Side-chain swaps in a minibinder for a MurR/RpiR family regulator

A tyrosine, with its broad aromatic ring and polar tip, sits on a helix near the start of our target, a MurR/RpiR family transcriptional regulator from Catenibacterium. It belongs to a mostly helical site that mixes nonpolar and charged side chains.

Target sequence: MLEFTYSQVESLNETEAYVYNYVVKNTKEVLNESIRELANDTHVSTATVMRFCKKMGCEGFTELEYRLKESEEMQETKEDNVADQFGYHCIL

Starting binder, 65 residues: SPESELSPGISREQYELARAMARLNARKLGMGPRAAIEFVASILSPRQRRRFLELSPEIEAELRQ

Modelled complex:
């Protein structure tokens, strides 16, 4: 999720776009979820979550969570250096 | 390059992704153009948000077409 191309975002259908928006808004929660839990929270199938991951350049959900964790670690590092400067997604 | 001159607040690449997300929100999720832009702004850092919103009238005009 950290670095997407324009064409990757444009490739999402309506259902996948909803998953994308949920993930970017709820990154910390998603880091603690299984693929089934994410699917439930977004009202889609696990197959849909997997297709979303692949469209965004991940091999699957495990890689998606890895990239999200890296994003959170960068956010935490910046908060240590400059308090309250970041909302999130410096690498959107 | 001209593309790197968006300002220190947001890189060209970050701006293009934020704009694509606003377009996704408006066109595939049915959000109004201003709402689509504000959603994206809400997940940006304060520095990126300020610059993105300064550029947003151009994005809003695109989305209204």
């Amino acid at each position: 999720m950290l670095e997407f191309t324009y064409s990757q975002v444009e490739s999402l259908n309506e259902t996948e776009a909803y998953v994308y928006n949920y993930v970017v808004k709820n990154t910390k929660e998603v880091l603690n979820e299984s693929i089934r839990e994410l699917a439930n929270d977004t009202h889609v199938s696990t197959a849909t979550v997997m297709r979303f991951c692949k469209k965004m350049g991940c091999e699957g959900f495990t890689e998606l969570e890895y990239r999200l964790k890296e994003s959170e670690e960068m956010q935490e590092t910046k908060e240590d250096n400059v308090a309250d400067q970041f909302g999130y997604h410096c690498i959107l | 390059s001209p593309e790197s001159e968006l300002s220190p607040g947001i890189s060209r690449e970050q701006y293009e992704l934020a704009r694509a997300m606003a377009r996704l929100n408006a066109r595939k999720l049915g959000m109004g153009p201003r709402a689509a832009i504000e959603f994206v702004a809400s997940i940006l850092s304060p520095r990126q948000r300020r610059r993105f919103l300064e550029l947003s009238p151009e994005i809003e005009a695109e989305l209204r077409q």

Every structure here is a computed model of target and binder together, and every outcome is a prediction rather than a measurement.

The binder's first helix starts out lying along target Y6, V9, A17 and Y20, while its second meets target N21, V24 and K25. All swaps are in the binder, and each variant is compared with the baseline, the best design so far.

If we swap in F39->M, does the binder hold the target any differently?

Result: Yes, its predicted hold weakens. On the second helix, F39 rests against target N21 and K25. With methionine the model finds no reliable placement, perhaps because a flexible chain replaces the ring without adding a strong polar contact.

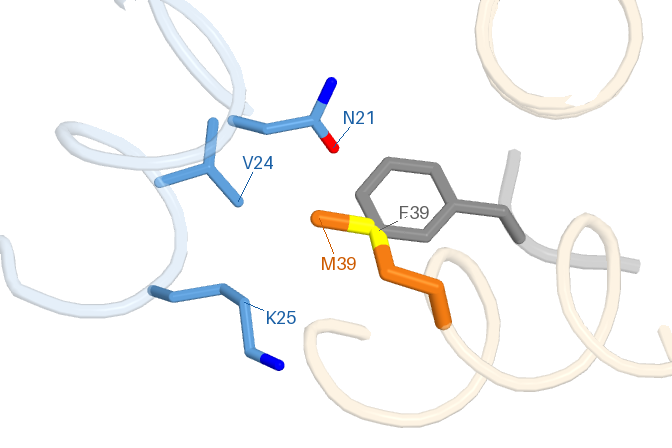
F39->M beside target N21, V24 and K25, with the old side chain gray, the new one orange and target residues blue. Only one of the repeated predictions is pictured each time, with dashes for its possible hydrogen bonds; the text goes by what most predictions agree on, which may be fewer bonds.

If built, would a variant with F39->N and R47->A beat the baseline?

Result: Probably not; they are predicted to be about even, and the baseline stays. N39 still touches target K25. Target N21 loses its contact with position 39 and its hydrogen bond with binder N25, but now meets binder L29. Position 47, on the third helix, has no lasting target contact either way. The ring at 39 appears replaceable.

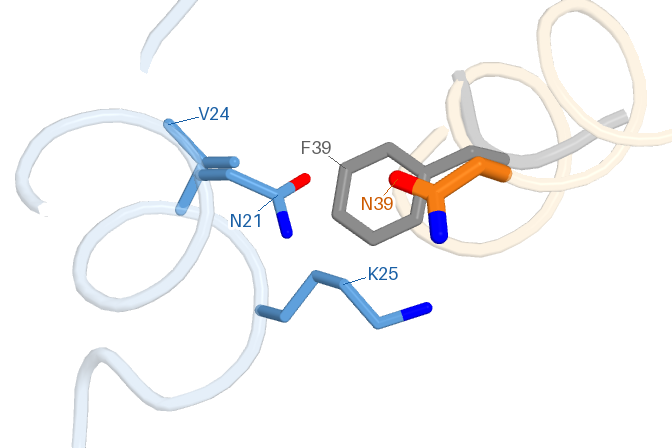
F39->N with target N21, V24 and K25.

Rank L44->T against the baseline: which binds more strongly?

Result: The baseline, by a wide predicted margin. L44, in the loop after the second helix, leans on target L92. Threonine is shorter and more polar, so it probably gives up that hydrophobic contact, and the variant cannot be placed with confidence.

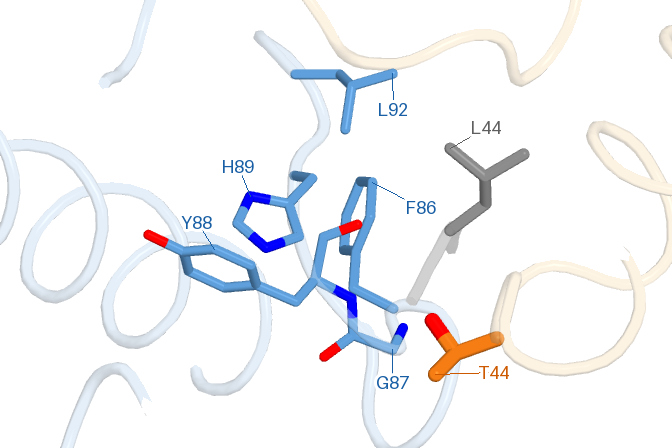
L44->T laid onto the earlier pose, near target F86, Y88, H89 and L92.

Does Q14->V together with F39->H favor or disfavor binding?

Result: It strongly disfavors predicted binding. Binder Q14, on the first helix, only grazes target L92, while F39 lies against target N21 and K25. No dependable complex emerges with both changed, and neither swap can be blamed alone.

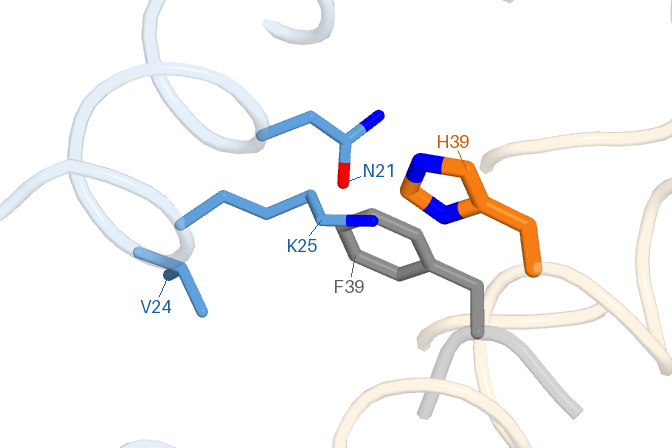
F39->H with target N21, V24 and K25.

If the baseline acquires E16->L, which way does binding move?

Result: Upward, the model predicts. On the first helix, E16 hardly reaches target Y6, whereas leucine settles against it. A nonpolar side chain likely suits the aromatic ring better than a carboxylate does. L16 joins the baseline.

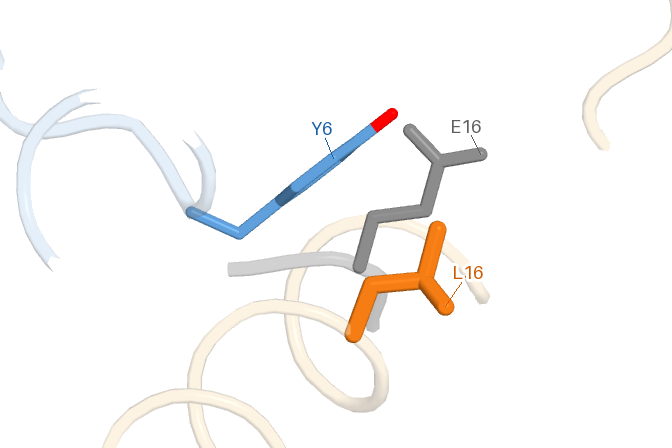
E16->L with target Y6.

Can I make A18->L without losing binding?

Result: Yes, binding is expected to improve. Alanine at this first-helix position just brushes target L92. The longer leucine makes a fuller contact, plausibly burying more hydrophobic surface, and the binder shifts on the target. L18 is carried forward too.

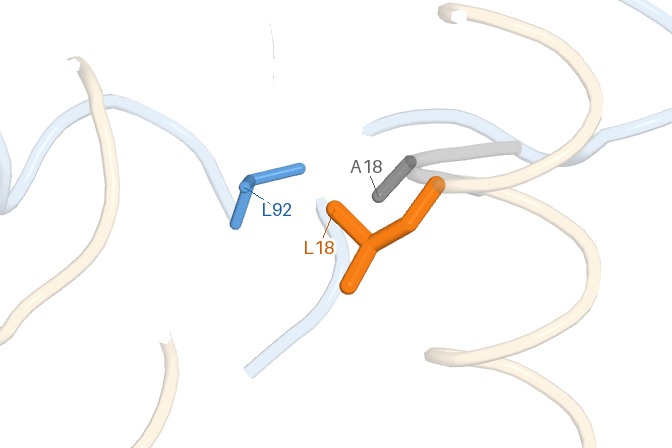
A18->L with target L92.

Does the binder hold on any differently with L16->E?

Result: Yes, its modelled grip loosens. Restoring glutamate leaves only a glancing contact with target Y6, and the binder moves. The reversal suggests that L16 still matters with L18 present.

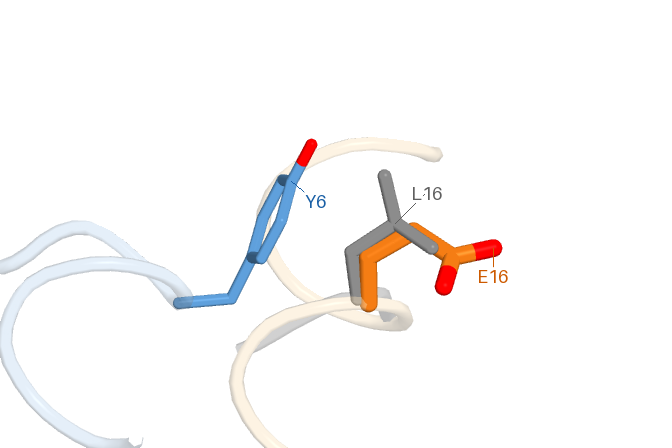
L16->E with target Y6, the old binder laid onto the new pose.

Would an L18->H variant outdo the baseline?

Result: Probably not; it is predicted to fall short. Histidine keeps no steady contact where leucine meets target L92. The binder repositions and its L17 picks up target F4, which apparently does not compensate. Position 18 seems to need nonpolar character as well as size.

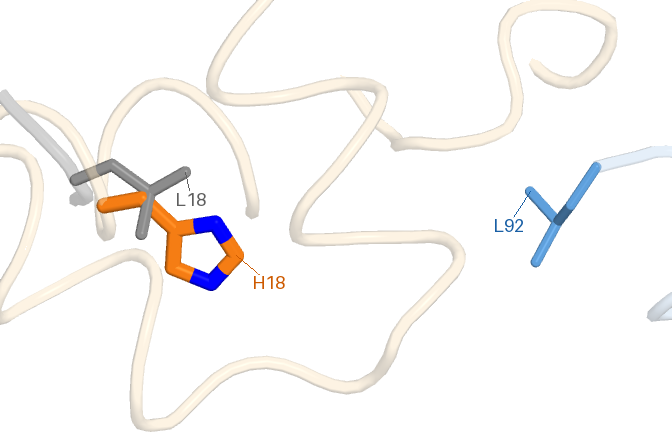
L18->H with target L92.

Which binds more strongly, A20->R or the baseline?

Result: The baseline is predicted to be far stronger. A20, on the first helix, nestles among target Y6, V9 and E10. Arginine could in principle pair with that glutamate, but it is probably too large for the space, and no convincing complex results.

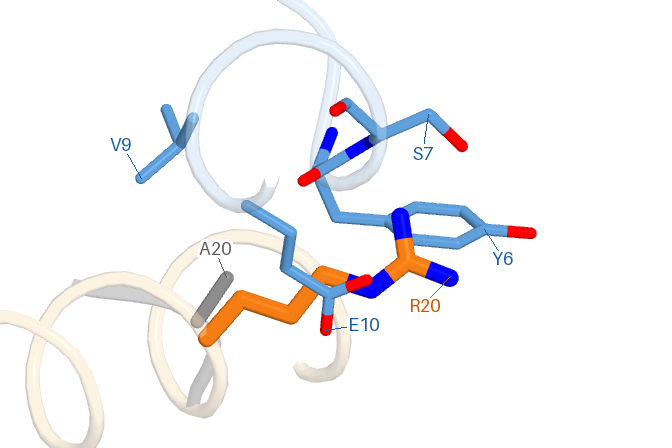
A20->R laid onto the earlier pose, with target Y6, S7, V9 and E10.

Does S42->M help or hinder binding?

Result: It greatly hinders modelled binding. S42, on the second helix, hydrogen-bonds to target K25. Methionine removes the hydroxyl and adds bulk, either of which might explain why the binder's placement becomes uncertain.

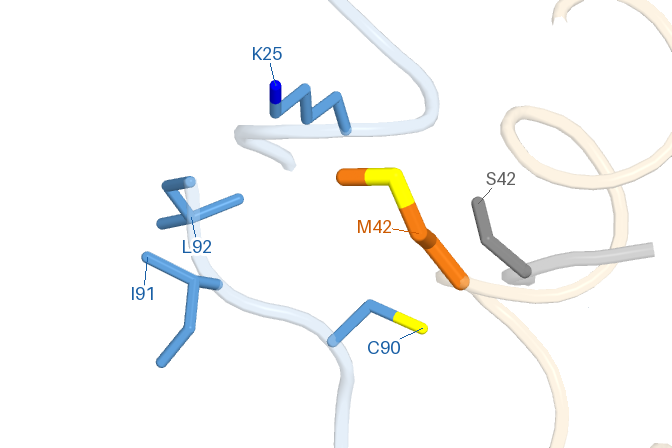
S42->M with target K25, C90, I91 and L92.

Suppose the baseline takes on Q14->S and I43->F: where does binding go?

Result: Sharply downward in the prediction. In the baseline, Q14 now touches target L2, and I43 on the second helix sits against target V24 and K25. The variant has no trustworthy bound arrangement. The larger ring may crowd the interface, but the two swaps cannot be separated.

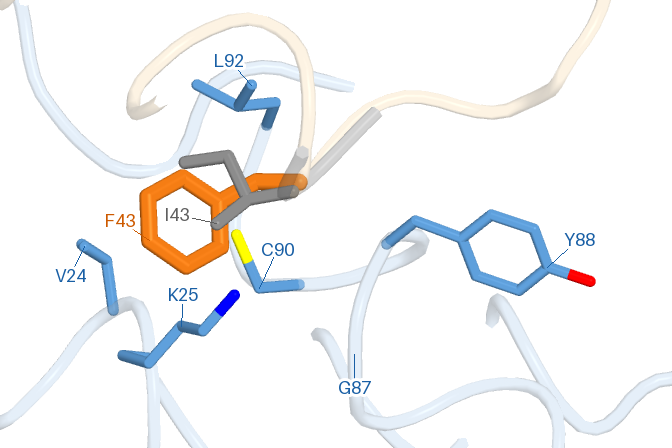
I43->F laid onto the earlier pose, near target V24, K25, Y88 and L92.

Can I introduce L16->Q at no cost to binding?

Result: No, predicted binding drops. Glutamine only skims target Y6, as glutamate does. Since glutamine is uncharged, leucine's advantage probably comes from hydrophobic contact and not merely from removing a charge.

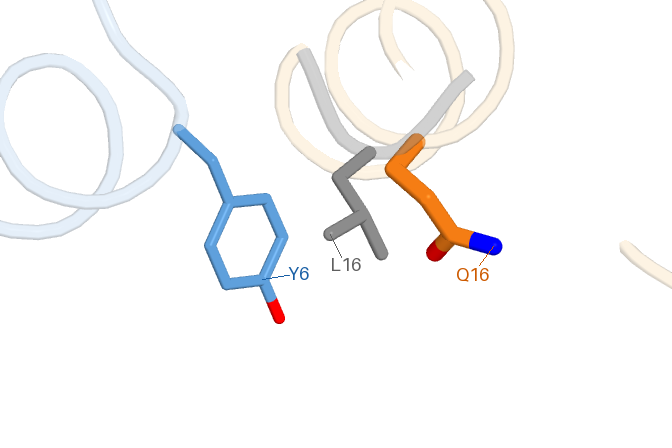
L16->Q with target Y6.

If we swap in R34->E and F39->D, does the binder's hold change?

Result: Yes, it is predicted to hold better, and both swaps enter the baseline. Before the change, F39 lies against target N21 and V24. D39 instead hydrogen-bonds to target N21 and rests against target K25, forming a salt bridge with it. The binder shifts, losing its L24 contact with target L12 and its S42 hydrogen bond to target K25. Position 34, also on the second helix, has no stable target contact before or after. The new polar pairings are a plausible explanation, though no variant isolates them.

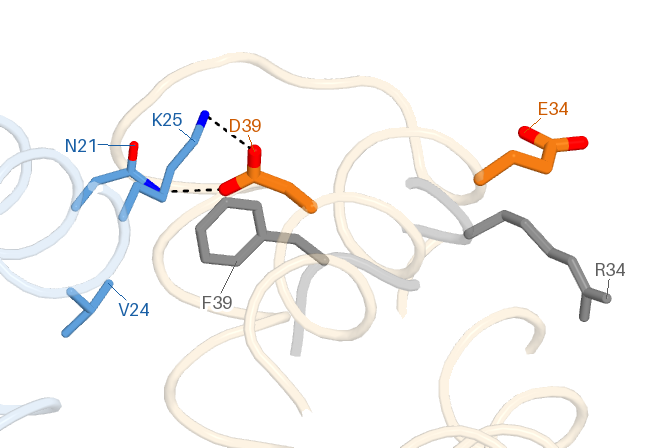
F39->D and R34->E, with target N21, V24 and K25.

If Q48->H were built, would it beat the baseline?

Result: Probably not; its computed binding is weaker. This third-helix position trades a faint contact with target L92 for faint ones with target D84 and F86. Binder D39 also stops resting against target K25, so the cost may be indirect.

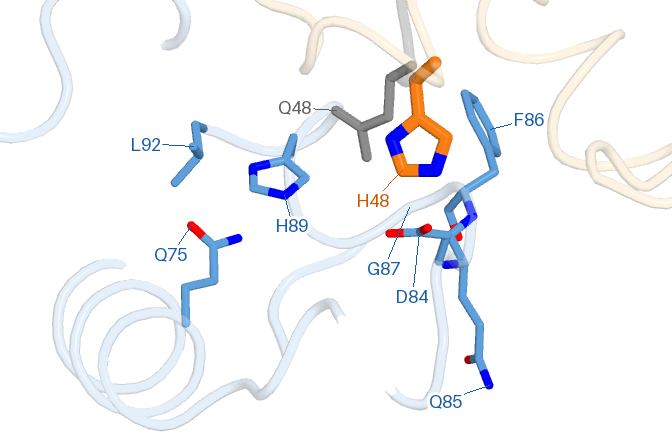
Q48->H near target D84, F86 and L92.

Between L16->R and the baseline, which binds more strongly?

Result: The baseline, according to the model. Arginine still lies against target Y6, but the binder shifts, parting its L18 from target L92 and its A20 from target V9. Reaching the tyrosine seems insufficient when other contacts suffer.

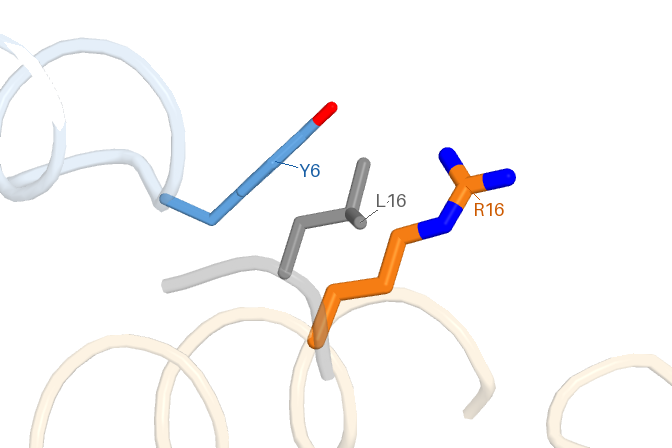
L16->R with target Y6.

Is I43->H favorable or unfavorable for binding?

Result: It is predicted to be highly unfavorable. Isoleucine fits against target V24 and K25, whereas histidine leaves the binder without a credible placement. A polar ring is probably a poor match for the valine and the lysine's hydrocarbon stem.

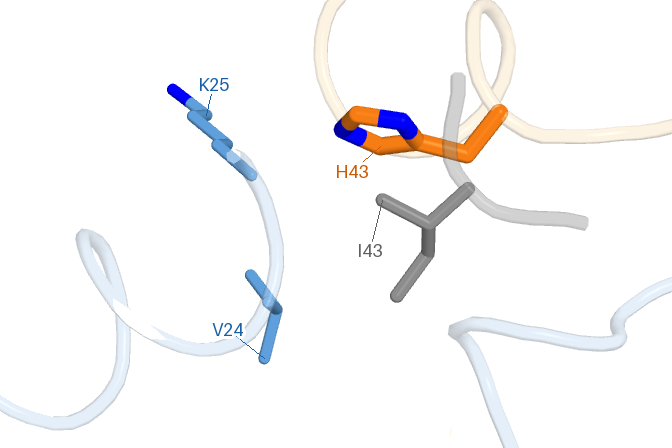
I43->H with target V24 and K25.

The best design overall carries E16->L, A18->L, R34->E and F39->D. Its predicted binding is far better than the starting binder's, and its interface is modelled with confidence.

Final sequence: SPESELSPGISREQYLLLRAMARLNARKLGMGPEAAIEDVASILSPRQRRRFLELSPEIEAELRQ

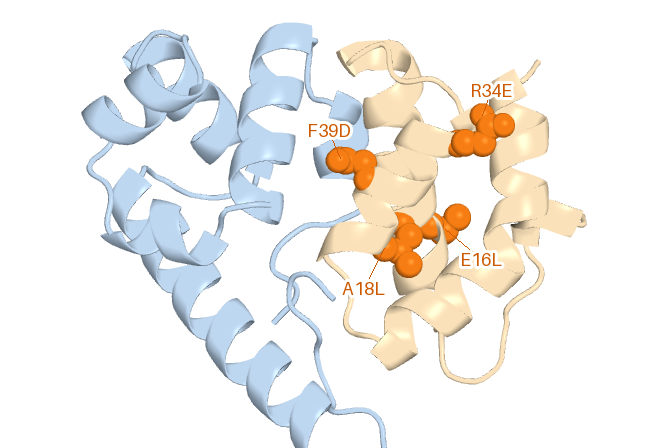
The whole final complex, with the target pale blue, the binder pale orange and side chains that differ from the start as orange spheres.

What does this target want from a binder? On the first helix, the predictions favor leucine at 16 against target Y6, leucine at 18 against target L92, and a small residue at 20. Around these, the final model has binder L17, M21, L24 and L29 covering the target's helical surface. Binder R23 pairs with target E10, while binder N25 and K28 hydrogen-bond to target N21 and the target L12 backbone, respectively. These surrounding positions are untested by swaps.

On the second helix and following loop, the predictions favor aspartate at 39 facing target N21 and K25, tested only alongside binder E34. They also favor keeping the aliphatic I43 against target V24 and K25, and L44 against target L92. They argue against polar or charged residues at 16, histidine at 18 or 43, arginine at 20, methionine at 39 or 42, threonine at 44 and histidine at 48.